A leucine in one of the target's loops stands out at this binding site, where helix and loop residues of the starting binder gather around it. The site also takes in several strands and a loop bearing an arginine and a histidine. The target is a lipocalin-like domain-containing protein from Pleosporales, and the binder is a helical minibinder of 81 residues. All structures and changes in binding described here are computed predictions, untested by experiment.

Target sequence: MVLPNHIATSLGGTWLFINQSHASRVDLNGNIKSRDNFGRHPVGQIIYDPAGYMSASISSTDPEHIPPTRNPDEATDADRALMSKHSLAYSGQLHVEWENSTATVGRLIHGPLVMSSHTSWLGTNQSRNYILTKNASETLGRDILHLWLKGSDGTANLYWVRADAS

Starting binder sequence: MSFLEKAIKLAKESPGKNEDVLKALEKLKEKPDEEIVDLIDSFVRAMIDYGYSEKDALIIFLVDALSYLDENGEVDFDFLR

Here is the predicted structure of the unmutated complex.
């Protein structure tokens, strides 16, 4: 199913990952848990195709999150675990929840997913709330996409800037 | 021109503005901390190496600097490490 024209026009295209923020997580003993999955300098993109498809990728660039070998045939199980912990890639369909969504605020569904680096997500829907800020001052007049979701112990916030035509 | 100088120029020429970040960067330009300037260059260069355009990399740097701006108008450049 294709997106509504006004939402397709608003959200369609390529978005470059800026960073993430999230509430501090607290374990059962009251200690603060930090989220380290994408590191201090993550890179990534989301592509929203108006025909109702999407692709997303994020990876850490922290040196300690990159295994020492570049040859995948030589990767150890620890190397594979390291790469898996610090990257996320998935693609599938893109839907919008029509009842409460506008061109700038609403809820997107990433899915059903046909590919996912978290293979337990295959065939599932991954809902994200969105807020689009057009011509944001923080990005020097480029659009910002704020994707967020509420979890059991806080809100995850991911921020993206619309890619410039190069 | 250094990436610091390019970031300042981009911020000044753009329709949006962040005067507090700009002031912090101009202060760094006037009284340079070579370690921080090198960290800025490394950050922007790494982003370019990962496929970002120079302009996109500079914009992301500026957004990150804004995120680490404190109540005294100082940027905590440790985010670059």
């Amino acid at each position: 199913m294709v997106l509504p024209n006004h939402i397709a026009t608003s959200l369609g295209g390529t978005w470059l990952f800026i960073n993430q923020s999230h509430a501090s997580r607290v374990d059962l003993n009251g200690n603060i848990k930090s989220r380290d999955n994408f590191g201090r300098h993550p890179v990534g993109q989301i592509i929203y195709d108006p025909a109702g498809y999407m692709s997303a990728s994020i990876s850490s660039t922290d040196p300690e999150h990159i295994p020492p070998t570049r040859n995948p045939d030589e990767a150890t199980d620890a190397d594979r675990a390291l790469m898996s912990k610090h990257s996320l890639a998935y693609s599938g369909q893109l839907h919008v929840e029509w009842e409460n969504s506008t061109a700038t605020v609403g809820r997107l569904i990433h899915g059903p997913l046909v590919m996912s680096s978290h293979t337990s997500w295959l065939g599932t829907n991954q809902s994200r709330n969105y807020i689009l800020t057009k011509n944001a001052s923080e990005t020097l007049g480029r659009d910002i996409l704020h994707l967020w979701l509420k979890g059991s112990d806080g809100t995850a916030n991911l921020y993206w800037v619309r890619a410039d035509a190069s | 021109m250094s990436f610091l100088e390019k970031a300042i120029k981009l911020a000044k020429e753009s329709p949006g503005k962040n005067e507090d970040v700009l002031k912090a960067l101009e202060k760094l330009k006037e009284k340079p901390d070579e370690e921080i300037v090198d960290l800025i260059d490394s950050f922007v260069r790494a982003m370019i190496d990962y496929g970002y355009s120079e302009k996109d990399a500079l914009i992301i740097f500026l957004v990150d600097a804004l995120s680490y701006l404190d109540e005294n108008g100082e940027v905590d450049f440790d985010f670059l490490r």

Each mutant is made from the best design so far and compared with it, and all mutations are in the binder.

M47F in helix 3, together with D64T in helix 4, leaves computed binding about the same. The phenylalanine rests against target V43, which the methionine only grazes, while the threonine gives up the aspartate's hydrogen bond to target N19. A gain and a loss may cancel, or neither may matter much. The pair is not kept.

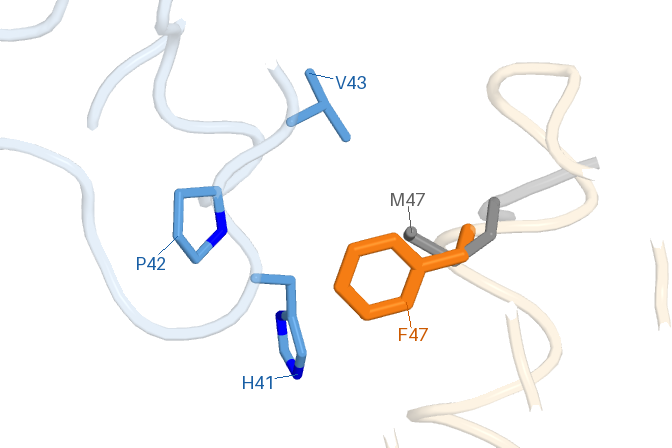
M47F beside target H41, P42 and V43, with the old side chain in gray, the new one in orange and target residues in blue. Only one of the repeated predictions is pictured each time, with dashes for its possible hydrogen bonds; the text counts only contacts that most of the models share.

With A46N in helix 3 and D64K in helix 4, computed binding goes up. Binder position 46 has no lasting contact with the target before or after. The lysine exchanges the hydrogen bond to target N19 for one to the backbone of target I18. Elsewhere, binder K17 gains a salt bridge with target E138 and binder I60 meets target V161, although binder K55 loses its salt bridge with target D164. The two mutations cannot be credited separately, and both are carried forward.

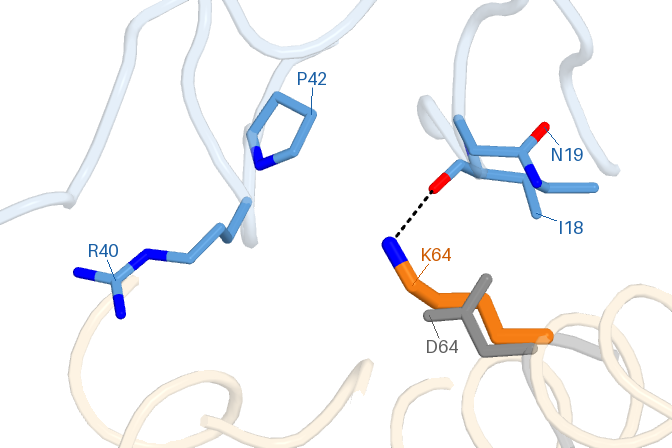
D64K with target I18, N19, R40 and P42.

F43R, in helix 3, is predicted to boost binding. The phenylalanine lies against target H41, and the arginine preserves that packing while adding a hydrogen bond to the same residue. A long side chain with a polar tip plausibly suits a histidine, which offers both a flat face and hydrogen-bonding atoms. Binder D56 also gains a hydrogen bond to the backbone of target D164, while binder L80 loses its backbone bond to target H41. F43R is kept.

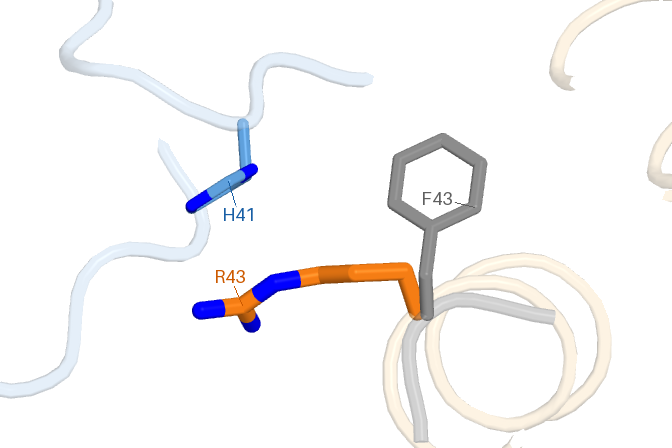
F43R next to target H41.

Y52Q, in the loop before helix 4, and L66N, within that helix, are together predicted to be very harmful. The tyrosine sits against target L16 and V43 and hydrogen-bonds to the backbone of target F17 and G44, whereas the glutamine holds no stable contact. The asparagine retains little of the leucine's contact with target E138. Losing the tyrosine's grip on the strands is a likely cause, though either mutation could contribute.

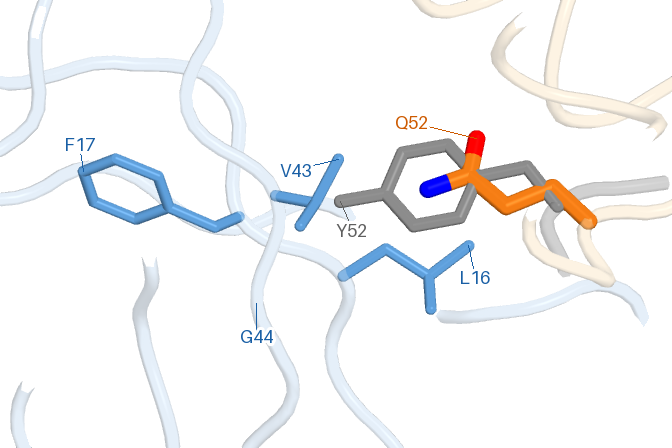
Y52Q with target L16, F17, V43 and G44.

F79L, in the binder's C-terminal loop, makes computed binding go down. The phenylalanine only brushes target R40 and H41, and the leucine has no persistent contact at all. Neighbouring binder D78, however, loses both its salt bridge and its backbone hydrogen bond to target R40. The aromatic ring may therefore act indirectly, by holding this loop in position.

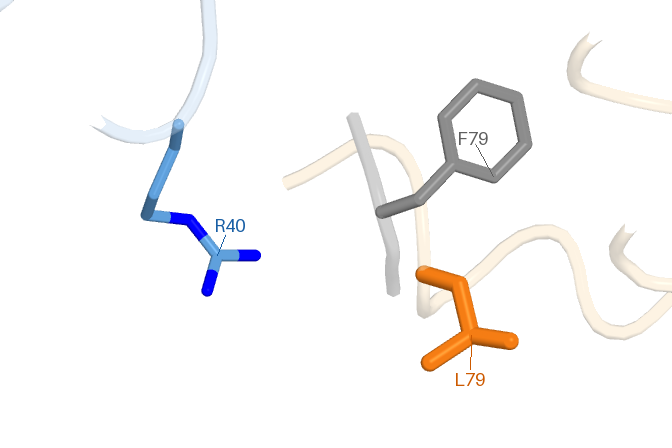
F79L near target R40.

K64N is predicted to be harmless, with no clear gain, so the lysine stays. Its hydrogen bond to the backbone of target I18 gives way to one between the asparagine and target N19. One polar contact with this strand apparently substitutes for another, which suggests that a positive charge is not required here.

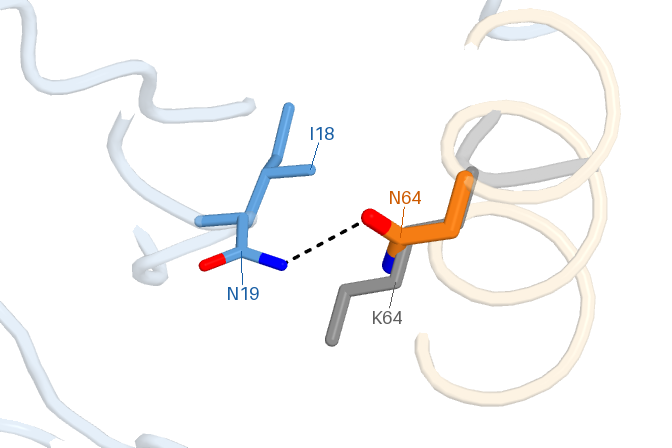
K64N with target I18 and N19.

The two loop mutations Y52H and D78S are predicted to diminish binding. The histidine still reaches target L16 but lacks the tyrosine's packing against target V43 and its hydrogen bonds to the strand backbone. The serine loses the aspartate's salt bridge and backbone hydrogen bond to target R40. Two parts of the interface lose contacts at once, so the cost cannot be divided between them.

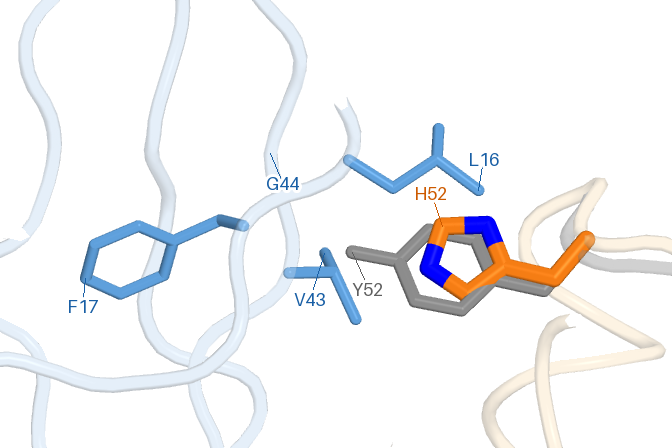
Y52H with target L16, F17, V43 and G44.

For Y52I alone, computed binding goes down. The isoleucine merely skims target L16 and V43, and it has no hydroxyl to bond with the backbone of target F17 and G44. Hydrophobicity by itself seems insufficient at this position, where tyrosine combines a broad ring with a polar group at its far end.

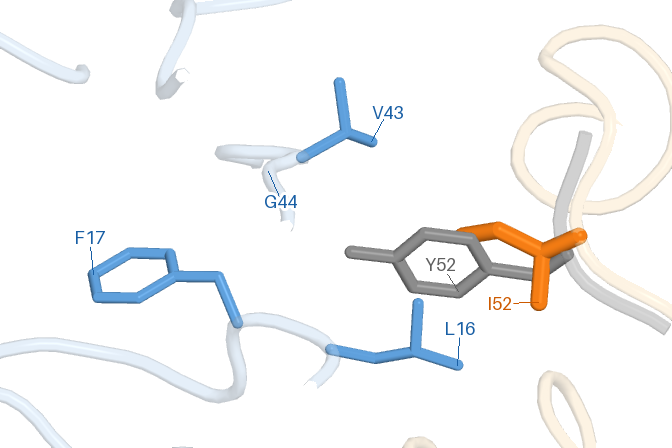
Y52I with target L16, F17, V43 and G44.

Combining R43S with R81V, at the binder's C-terminus, is predicted to diminish binding sharply. The serine loses the arginine's packing and hydrogen bond with target H41. The valine retains the hydrogen bonds to target R40 and H41, which come from the binder's backbone. The salt bridge between binder D78 and target R40 also disappears, as does the bond from binder K64 to target I18. The large drop cannot be assigned to either mutation alone.

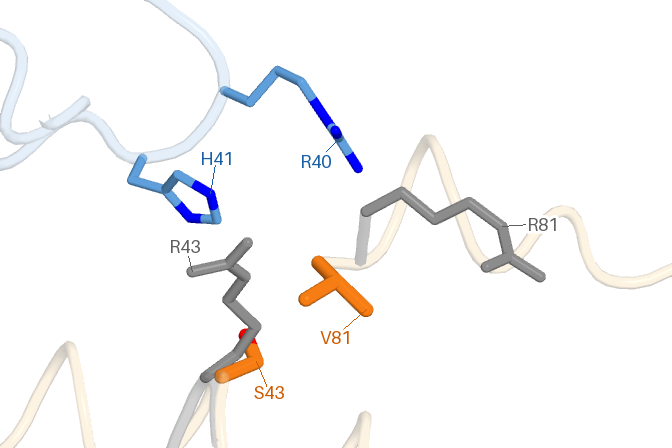
R43S and R81V with target R40 and H41, the old binder superposed on the new pose.

K17S, in the loop after helix 1, makes little difference to computed binding and is not adopted. The lysine leans on target S137, while the serine makes only a glancing contact with target L140. The long, charged side chain appears dispensable here.

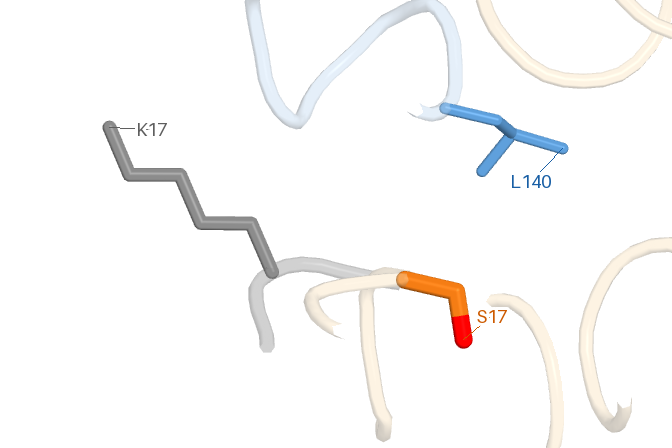
K17S near target L140, the old binder superposed on the new pose.

L10D, in helix 1, is predicted to be neutral, and the leucine is retained. The aspartate largely gives up the leucine's packing against target L140, but binder L62 now contacts that residue. This replacement contact may explain why a charge is tolerated in place of a hydrophobic side chain.

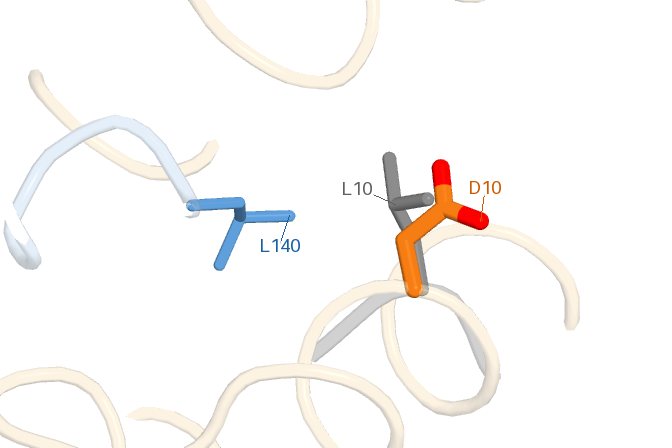
L10D near target L140.

S14L, in the loop after helix 1, is predicted to be harmful. Serine and leucine both touch target L140, so the direct contact does not explain the result. Further away, binder L10 parts from target L140, binder I59 parts from target T139, and binder Y52 loses its hydrogen bond to target F17. Other contacts form, but the added bulk may disturb how the binder is seated.

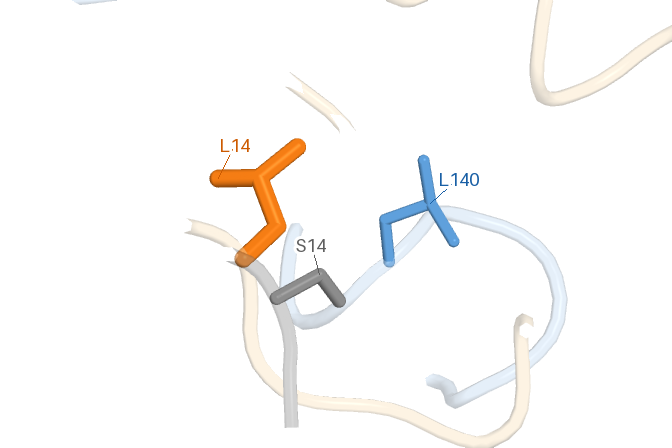
S14L beside target L140, the old binder superposed on the new pose.

With I60F in helix 4, computed binding goes down steeply. The isoleucine fits against target I18 and V161, whereas the phenylalanine lies against target L16 and I18, and the binder shifts on the target. Binder A11 and V21 come onto target L140, binder S14 leaves it, and binder Y50 separates from target V43. The ring is probably too large for the space between the helix and the target's strands.

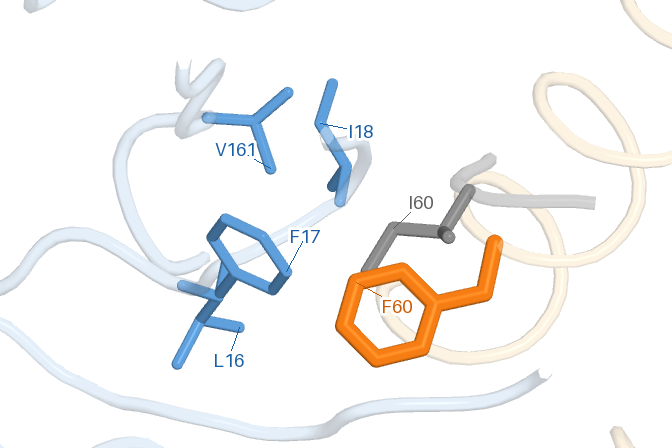
I60F with target L16, F17, I18 and V161.

R43T leaves computed binding essentially unchanged, and the arginine remains. The threonine scarcely reaches target H41 and makes no hydrogen bond to it. The arginine's bond therefore seems inessential, and the earlier gain from F43R may owe something to removing the phenylalanine. The result also cautions against blaming the drop with R43S and R81V simply on the lost histidine contact.

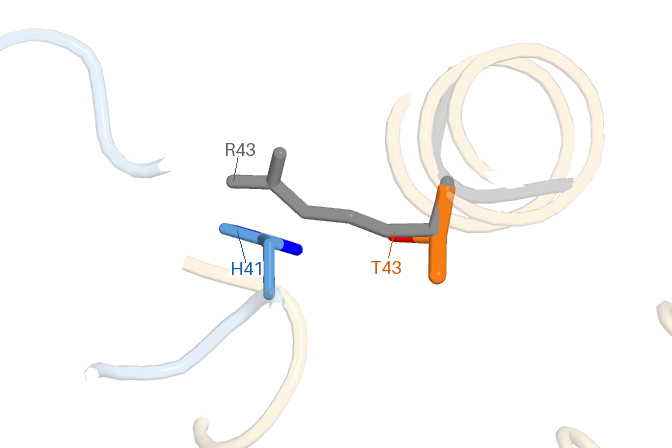
R43T next to target H41.

F79W is predicted to be harmless but brings no advantage, and it is not kept. Like the phenylalanine, the tryptophan only brushes target R40 and H41. Binder D78 keeps the contacts with target R40 that it loses in F79L, consistent with an aromatic ring supporting the loop.

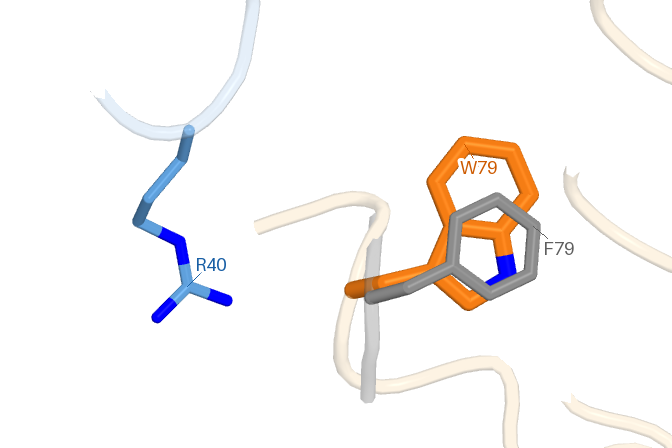
F79W near target R40.

I59Q, in helix 4, is predicted to diminish binding greatly. The isoleucine nestles against target T139, L140 and R142. The glutamine still contacts the latter two and hydrogen-bonds to the backbone of target T139, but that bond probably fails to repay the cost of removing water from a polar amide. Binder L10 also loses contact with target L140, and binder D78 loses its salt bridge with target R40.

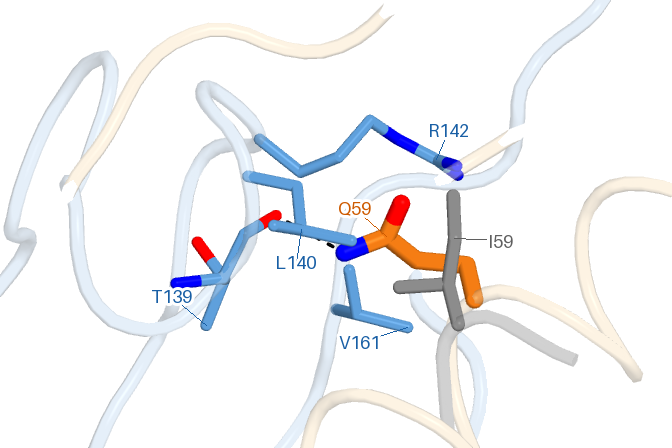
I59Q with target T139, L140, R142 and V161.

With I59D at the same position, computed binding goes down. The aspartate forms a salt bridge with target R142, but it abandons the packing against target T139 and L140 and sits near the like charge of target D164. The salt bridge may be why the penalty is smaller than for glutamine. Both mutants point to a preference for a nonpolar side chain here.

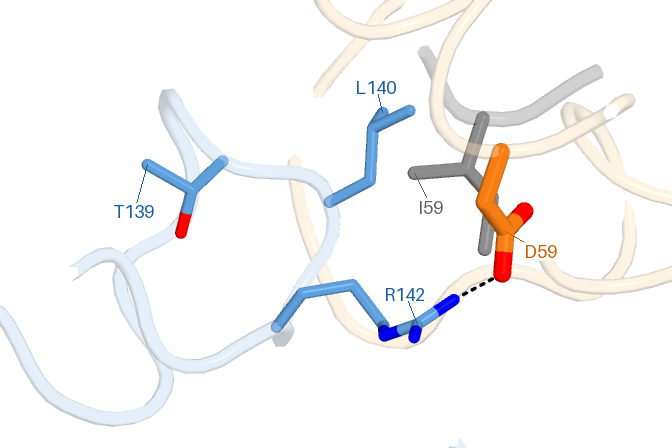
I59D with target T139, L140 and R142.

V63L, in helix 4, is predicted to be helpful. The valine contacts target I18 and T139, while the leucine leaves the former, keeps the latter and extends to target L140 and V161. Its longer reach seems to fill the space between the target's loop and strand more completely. Binder P15 and N18 also settle against target L140 as binder L10 moves off it, and binder K17 forms a backbone-to-backbone hydrogen bond with target S137. V63L is kept.

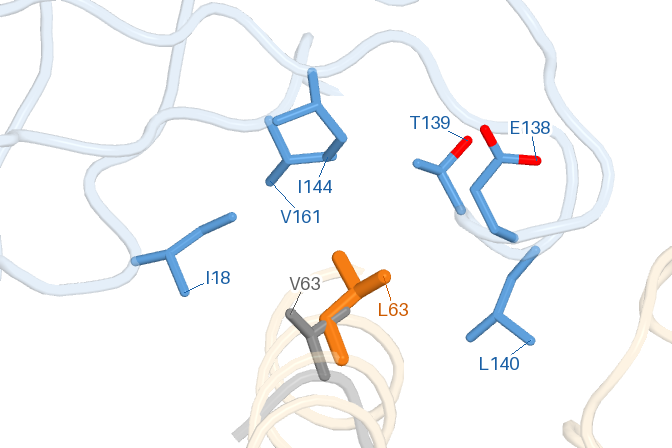
V63L with target I18, E138, T139, L140, I144 and V161.

The best design overall carries F43R, A46N, V63L and D64K. It ranks far above the start in computed binding, and its interface is predicted with confidence.

Final binder sequence: MSFLEKAIKLAKESPGKNEDVLKALEKLKEKPDEEIVDLIDSRVRNMIDYGYSEKDALIIFLLKALSYLDENGEVDFDFLR

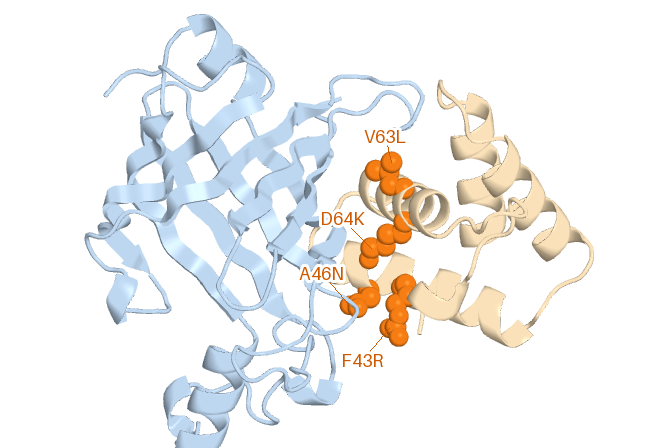
The final complex, with the target in pale blue, the binder in pale orange and side chains that differ from the start as orange spheres.

Against this target, the predictions favor a binder whose helix 4 presents well-fitted aliphatic side chains: isoleucine at 59 against target L140 and R142, isoleucine at 60 against target I18 and V161, and leucine at 63 spanning target T139, L140 and V161. They also favor tyrosine at binder position 52, where it covers target L16 and V43 and hydrogen-bonds to the strand backbone. Near target R40, they favor an aromatic residue at binder position 79, which appears to support the salt bridge made by binder D78.

The predictions allow more freedom at other binder positions, accepting arginine or threonine at 43, lysine or asparagine at 64, lysine or serine at 17, and leucine or aspartate at 10. They argue against a polar or acidic residue at 59, an aromatic ring at 60, added bulk at 14, leucine at 79, replacement of the tyrosine at 52, and the combination of serine at 43 with valine at 81.